Client: The target is an isochorismatase-like domain-containing protein from Mycobacteriales.

Target sequence: MTEYIYDPCGVVEVEALPMAPRVSSLLGLRLGVLSNTKWNAAKLLRATVRELADQGHTFASVTYYDKHHFSSDANAELISQIAAENDVGLTAIGDCGSCCSACVNDAVRLEEAGLPTVVIVTTEFEQEARLQRESRGMAGLEPAVATHPISSLTLEQLDGRAAEIAPQALRIWC

Starting nanobody, numbered sequentially: QVQLVESGGGLVQPGRSLRLSCAASGYDFSRVLMAWYRQAPGKQRELVASIFSDGDAVYADSVKGRFTISRDNGKNTVYLQMNSLKPEDTAVYYCNVGYRIYWGQGTQVTVSS

Here is the predicted structure of the unmutated complex.
Amino acid sequence: MTEYIYDPCGVVEVEALPMAPRVSSLLGLRLGVLSNTKWNAAKLLRATVRELADQGHTFASVTYYDKHHFSSDANAELISQIAAENDVGLTAIGDCGSCCSACVNDAVRLEEAGLPTVVIVTTEFEQEARLQRESRGMAGLEPAVATHPISSLTLEQLDGRAAEIAPQALRIWC
Amino acid sequence: QVQLVESGGGLVQPGRSLRLSCAASGYDFSRVLMAWYRQAPGKQRELVASIFSDGDAVYADSVKGRFTISRDNGKNTVYLQMNSLKPEDTAVYYCNVGYRIYWGQGTQVTVSS
């Protein structure tokens, strides 16, 4: 929510926002997808993109990126590359303590670089996601939350998780 | 009003140095990425260097080892130290502050003998 402070002399100040500007539509946008390479992370991400397309939200391009280490933050070069090459971001999966912390940090850094980003975490790690984004100064960056677990699911079950995630992604980006 | 005020451009000989500055005002940008882009005539604008709020920096391959980006969060200012300048560095250099909609007017850097 944007807050205006009115001065009697007619000066309007807009509060600085730590998050990238939201978008009004996904049509024609380039989507950058960052997998932390945990089991089923890439499959969930692809299922989510497919679900969005099935609902009529087709991107001009979808580019997939991987981290080297799922428990580590993405390096600055990768974050900068994704932010420069795309218009919105999607990253997964926060389904353990360290991977949730790293994924949320990656989303915070993508937002810092001007890329409105959805980070997927599971119901078991919502509190860890909150603590991480608060500690990084971006308390308002709500994650998309999928029912835990992810790593043991079949492809069909992942489609169900994608259906949970897609509407949340739309709200977070837009 | 967001304002980005760039300075430090000019005409220099190859091998020399320039330091660009960009003072940002109108917001507290201490928590956003700040960056320098450049655009040569007839080419697309390209990222030169960027710096995160914690000082972590990224460079285009063409400038690594020659250019250094830095920031002073207390002044909302980003700098680009450009050493060992080459003719291919000739471009208009633009300041950008994390959000794709805030750009400076640009400062010309010309490297020529």

Consultant: All structures and effects on binding here are model predictions, with no experiment behind them.

Client: How does Asp28Asn/Val32Pro affect the nanobody's affinity?

Consultant: Predicted affinity falls sharply. In CDR1, Asp28 has no lasting contact and Val32 only grazes target Glu112, yet the variant cannot be placed reliably. Proline may distort the loop, though the two mutations are not separated.

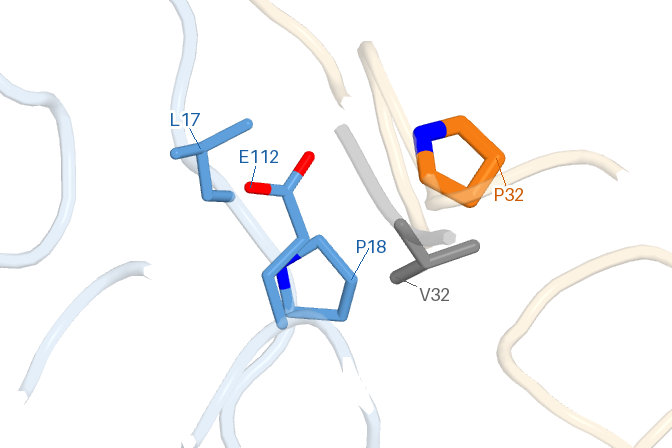
Val32Pro near target Leu17, Pro18 and Glu112, with the old side chain gray, the new one orange and target residues blue. Each close-up shows one of several predicted models, with close polar atoms joined by dashes; the text goes by what most predictions agree on, which may be fewer bonds.

Client: Is Arg31Pro/Ser53Tyr predicted to be the better binder?

Consultant: No, worse. Proline gives up Arg31's packing on target Pro18. In CDR2, Tyr53 keeps the backbone hydrogen bond to target Glu112 but loses serine's side-chain bond, reaching target Glu15 instead. The nanobody shifts, perhaps to accommodate the ring.

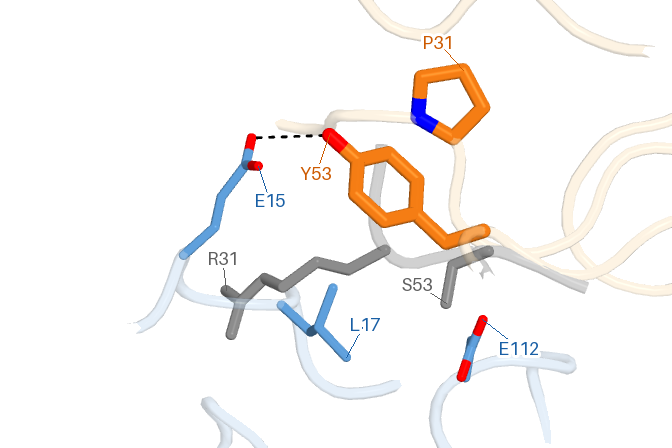
Arg31Pro/Ser53Tyr near target Glu15, Leu17 and Glu112, with the old binder overlaid on the new pose.

Client: Does Gly98Ala/Ile101Leu give better affinity than the starting design?

Consultant: Yes, predicted affinity improves, making this the best design so far. In CDR3, Ala98 trades glycine's backbone hydrogen bond with target Gly114 for packing on Ala113. Leu101 reaches target Pro21, where isoleucine had no stable contact. The binder's Tyr99 also moves from target Met19 and Ala20 to Ser80 and Ala83. Added nonpolar packing plausibly explains the gain.

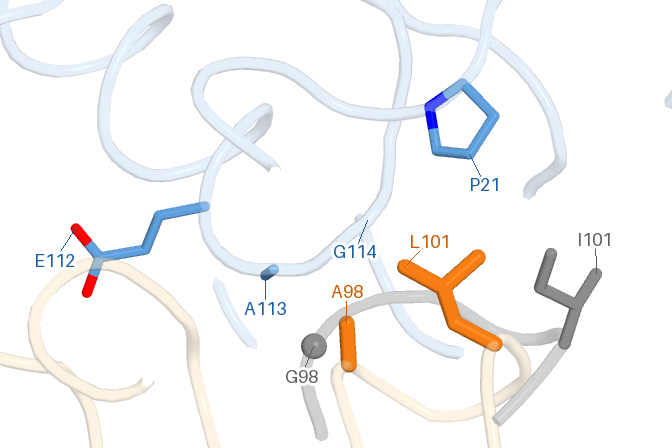
Gly98Ala/Ile101Leu near target Pro21, Ala113 and Gly114.

Client: What does Phe52His/Leu101Ser do to affinity?

Consultant: It drops steeply in the prediction, and no dependable pose emerges. Phe52 in CDR2 lies against target Ala76, Ile79, Arg109 and Glu112, while Leu101 covers Pro21. Both replacements are more polar and probably suit those surfaces poorly.

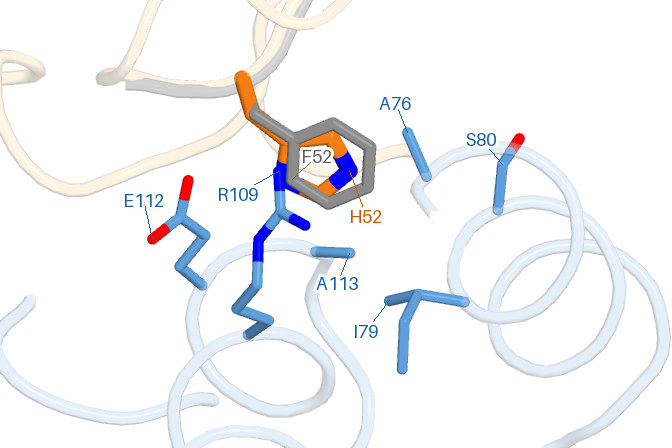
Phe52His overlaid on the earlier pose, near target Ala76, Ile79, Arg109 and Glu112.

Client: Is Ala98Lys/Arg100Ser expected to bind better?

Consultant: No, much worse. Lys98 rests on target Gly114 instead of Ala113, and Ser100 loses arginine's hydrogen bond to the backbone of target Asn86. The pose shifts, suggesting that lysine is too long here, serine too short, or both.

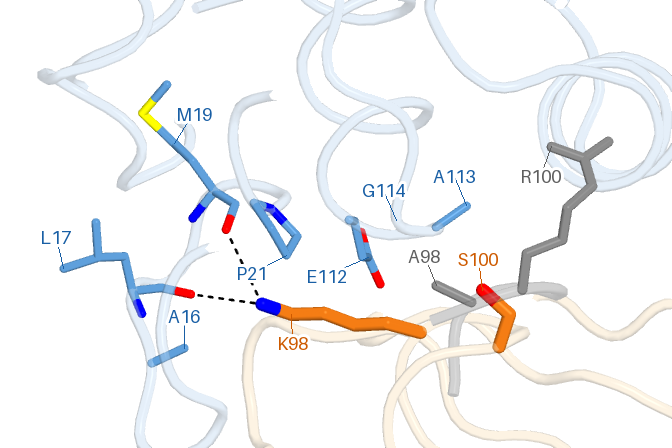
Ala98Lys/Arg100Ser near target Pro21, Ala113 and Gly114.

Client: Does Asp54Trp/Tyr99Pro beat the best design so far?

Consultant: No, its predicted affinity is poorer. Trp54 in CDR2 lies against target Arg109 but cannot replace aspartate's salt bridge. Pro99 keeps only target Ala113, giving up tyrosine's contacts with Ser80, Ala83 and Ala84. The backbone hydrogen bond between binder Leu33 and target Glu112 also goes.

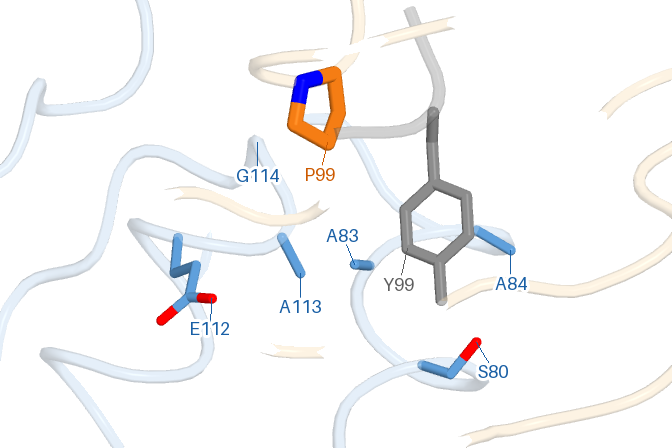
Tyr99Pro near target Ser80, Ala83, Ala84 and Ala113.

Client: What is the effect of Leu33Asn/Tyr99Thr?

Consultant: A large decrease in predicted affinity. Asn33 in CDR1 touches target Glu112 but loses leucine's backbone bond to it and its packing on Ala113. Thr99 leaves the target helix bearing Ser80, Ala83 and Ala84 for Pro18, Met19 and Glu112. Both mutations remove hydrophobic bulk that probably helps seat the nanobody.

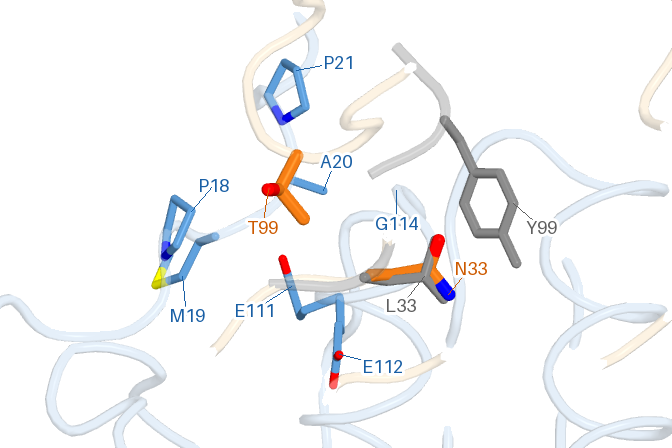
Leu33Asn/Tyr99Thr near target Pro18, Met19 and Glu112, with the old binder overlaid on the new pose.

Client: Is Val58Ala/Tyr102Arg predicted to be a better binder?

Consultant: No, comparable, so it is not kept. Ala58 in CDR2 still meets target Ala76 and Glu77, losing only valine's contact with Ser80. Neither residue at binder position 102 engages the target consistently. These positions seem to have some latitude.

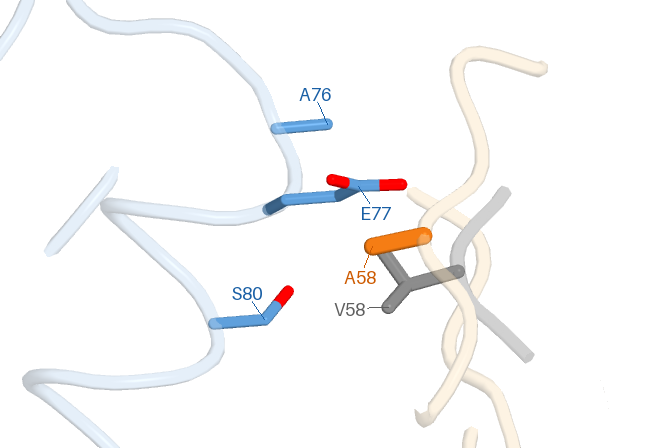
Val58Ala near target Ala76, Glu77 and Ser80.

Client: Does Arg31Leu/Phe52Gly improve on the best design so far?

Consultant: No, predicted affinity is far poorer, and the binder's placement becomes uncertain. Leucine replaces an arginine resting on target Pro18, while glycine removes the entire ring lying across target Ala76, Ile79, Arg109 and Glu112. The missing ring is the likelier cause, but that is an inference.

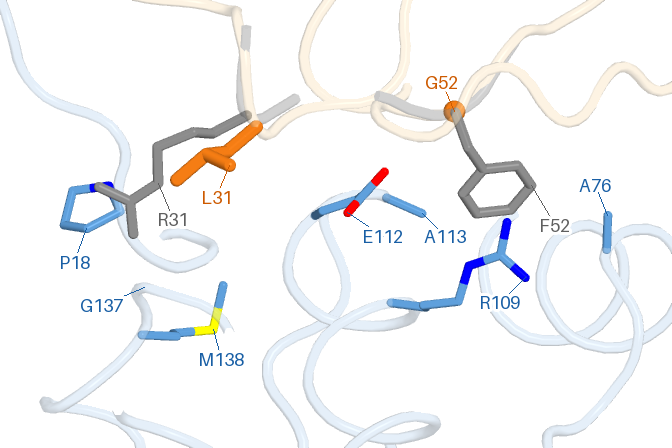
Arg31Leu/Phe52Gly overlaid on the earlier pose, near target Pro18, Ala76, Arg109 and Glu112.

Client: How does Gly26His/Tyr99Arg change affinity?

Consultant: The model predicts a large loss. His26 in CDR1 merely brushes target Glu15, where glycine had no regular contact. Arg99 gains a salt bridge to target Asp87 and hydrogen bonds to the backbone of Ala83 and Asn86. However, it leaves Ser80 and Ala113 and approaches the target's positive Arg30, while binder Arg100 loses its bond to Asn86. The new polar contacts apparently do not compensate.

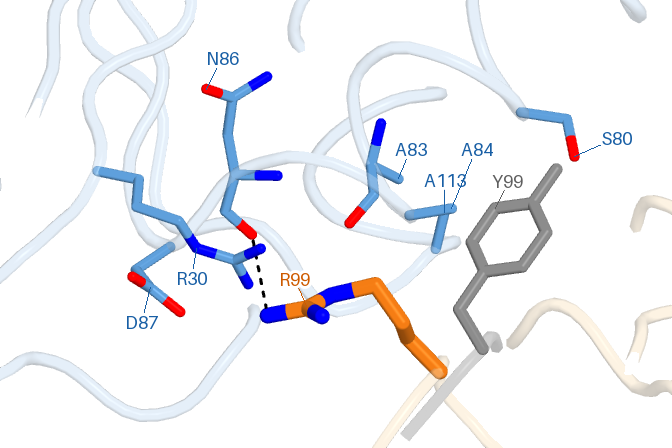
Tyr99Arg near target Arg30, Ala83, Asn86 and Asp87.

Client: Is Ala98Gly/Tyr99Phe expected to be the better binder?

Consultant: Yes, it is predicted better and becomes the best design so far. Gly98 only skims target Ala113 and Gly114. Phe99 loses tyrosine's hydrogen bond to target Ser80 but keeps its packing on Ser80, Ala83, Ala84 and Ala113. This alanine-rich patch may prefer a purely nonpolar ring, although the step does not isolate that mutation.

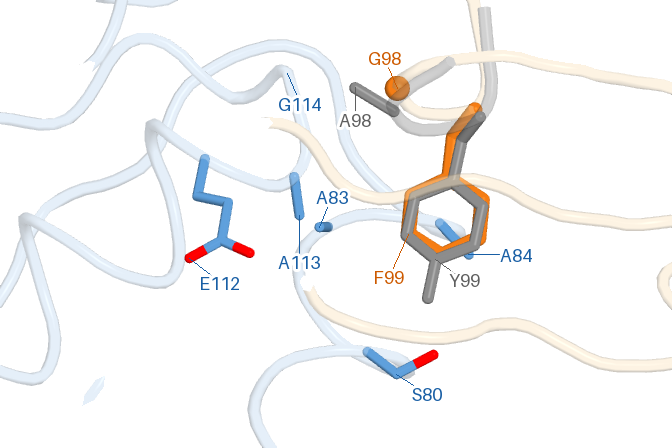
Ala98Gly/Tyr99Phe near target Ser80, Ala83, Ala84 and Ala113.

Client: Does Met34Arg/Gly98Ala give better affinity than that design?

Consultant: Yes, in the prediction, and both mutations carry forward. Ala98 restores packing on target Ala113. Neither methionine nor arginine at binder position 34 holds a target contact, but nearby Phe29 and Val32 in CDR1 now rest on target Leu17. Arg34 could be influencing the loop indirectly, though either mutation may be responsible.

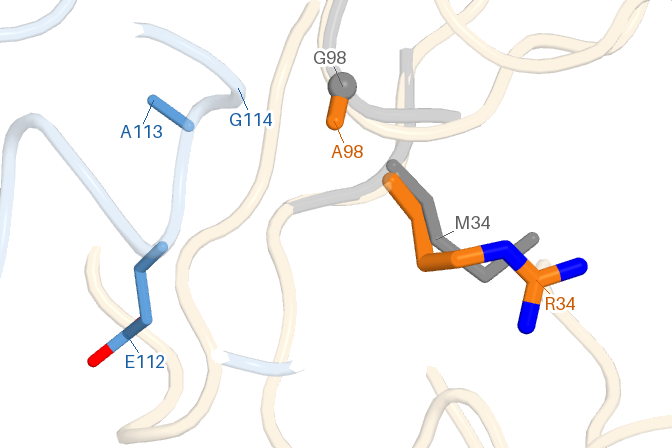
Met34Arg/Gly98Ala, with target Glu112, Ala113 and Gly114.

Client: What does Val32Leu/Leu33Ile do?

Consultant: It greatly lowers predicted affinity. Ile33 preserves leucine's contacts with target Glu112 and Ala113. Leu32 keeps target Pro18 but exchanges Leu17 for Glu112, and binder Tyr27 and Phe29 stop packing on Leu17 too. Even these conservative mutations seem to upset CDR1's fit.

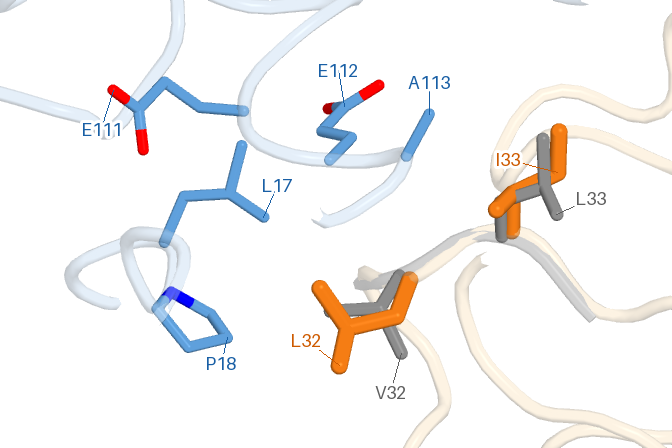
Val32Leu/Leu33Ile near target Leu17, Pro18, Glu112 and Ala113.

Client: Is Phe52Asn/Phe99Leu predicted to bind better?

Consultant: No, far worse, with no trustworthy pose. Phe52 covers target Ala76, Ile79, Ser80 and Arg109, and Phe99 covers Ser80, Ala83, Ala84 and Ala113. Polar asparagine and smaller leucine probably cannot replace these broad, flat surfaces.

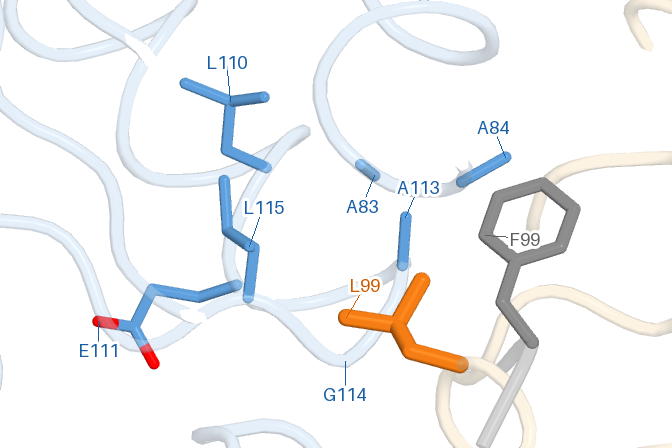
Phe99Leu overlaid on the earlier pose, near target Ala83, Ala84 and Ala113.

Client: Does Arg31Tyr/Asp56Ala improve affinity over the best design so far?

Consultant: No, the prediction is much poorer. Tyr31 still packs on target Pro18 but lacks the hydrogen bond that arginine makes to the backbone of Gly137 in this design. Ala56 in CDR2 loses aspartate's salt bridge to target Arg109 and scarcely reaches Ala76. Either lost polar contact could matter.

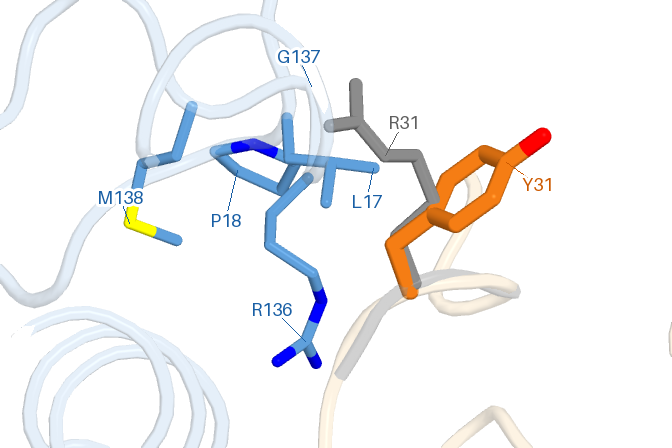
Arg31Tyr near target Leu17, Pro18 and Gly137.

Client: How does Phe29Leu/Val58Ile affect affinity?

Consultant: Predicted affinity decreases sharply, and the variant has no reliable placement. Phe29 packs on target Leu17, and Val58 on Ala76, Glu77 and Ser80. Isoleucine might crowd a site that tolerated alanine, or Leu29 might unsettle CDR1. The contacts cannot tell us which.

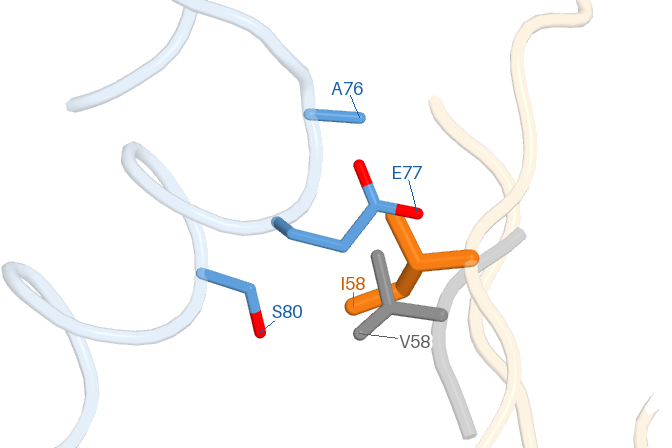
Val58Ile near target Ala76, Glu77 and Ser80.

Client: Which design is best overall?

Consultant: The one carrying Met34Arg/Gly98Ala/Tyr99Phe/Ile101Leu. It is predicted to bind far better than the start, with a confidently modelled interface.

Its sequence is: QVQLVESGGGLVQPGRSLRLSCAASGYDFSRVLRAWYRQAPGKQRELVASIFSDGDAVYADSVKGRFTISRDNGKNTVYLQMNSLKPEDTAVYYCNVAFRLYWGQGTQVTVSS

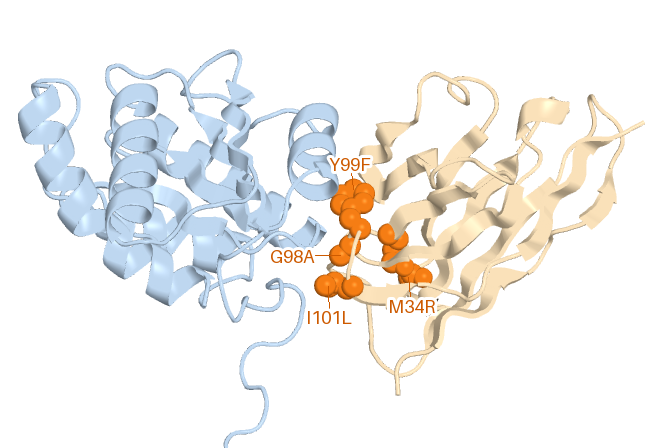
The whole final complex, with the target pale blue, the binder pale orange and the mutated side chains as orange spheres.

Client: What does this target want from a binder?

Consultant: The predictions favor aromatic rings at binder positions 52 and 99, covering the target helix from Ala76 to Ala84 and reaching Arg109 and Ala113. Beside them, a small residue at 98 meets target Ala113, and leucine at 101 meets Pro21. In CDR1, they favor keeping Tyr27, Phe29 and Val32 against target Leu17, and Leu33 against Ala113.

The favored polar contacts pair binder Asp54 and Asp56 with target Arg109, and binder Ser53 and the Leu33 backbone with target Glu112. Binder Arg31 and Arg100 donate hydrogen bonds to the target's backbone.

Since mutations came in pairs, individual credit remains uncertain. Still, the predictions argue against proline in CDR1, extra bulk at 32, 53 or 98, removing the aspartates, and replacing either key ring with a smaller, polar or charged side chain.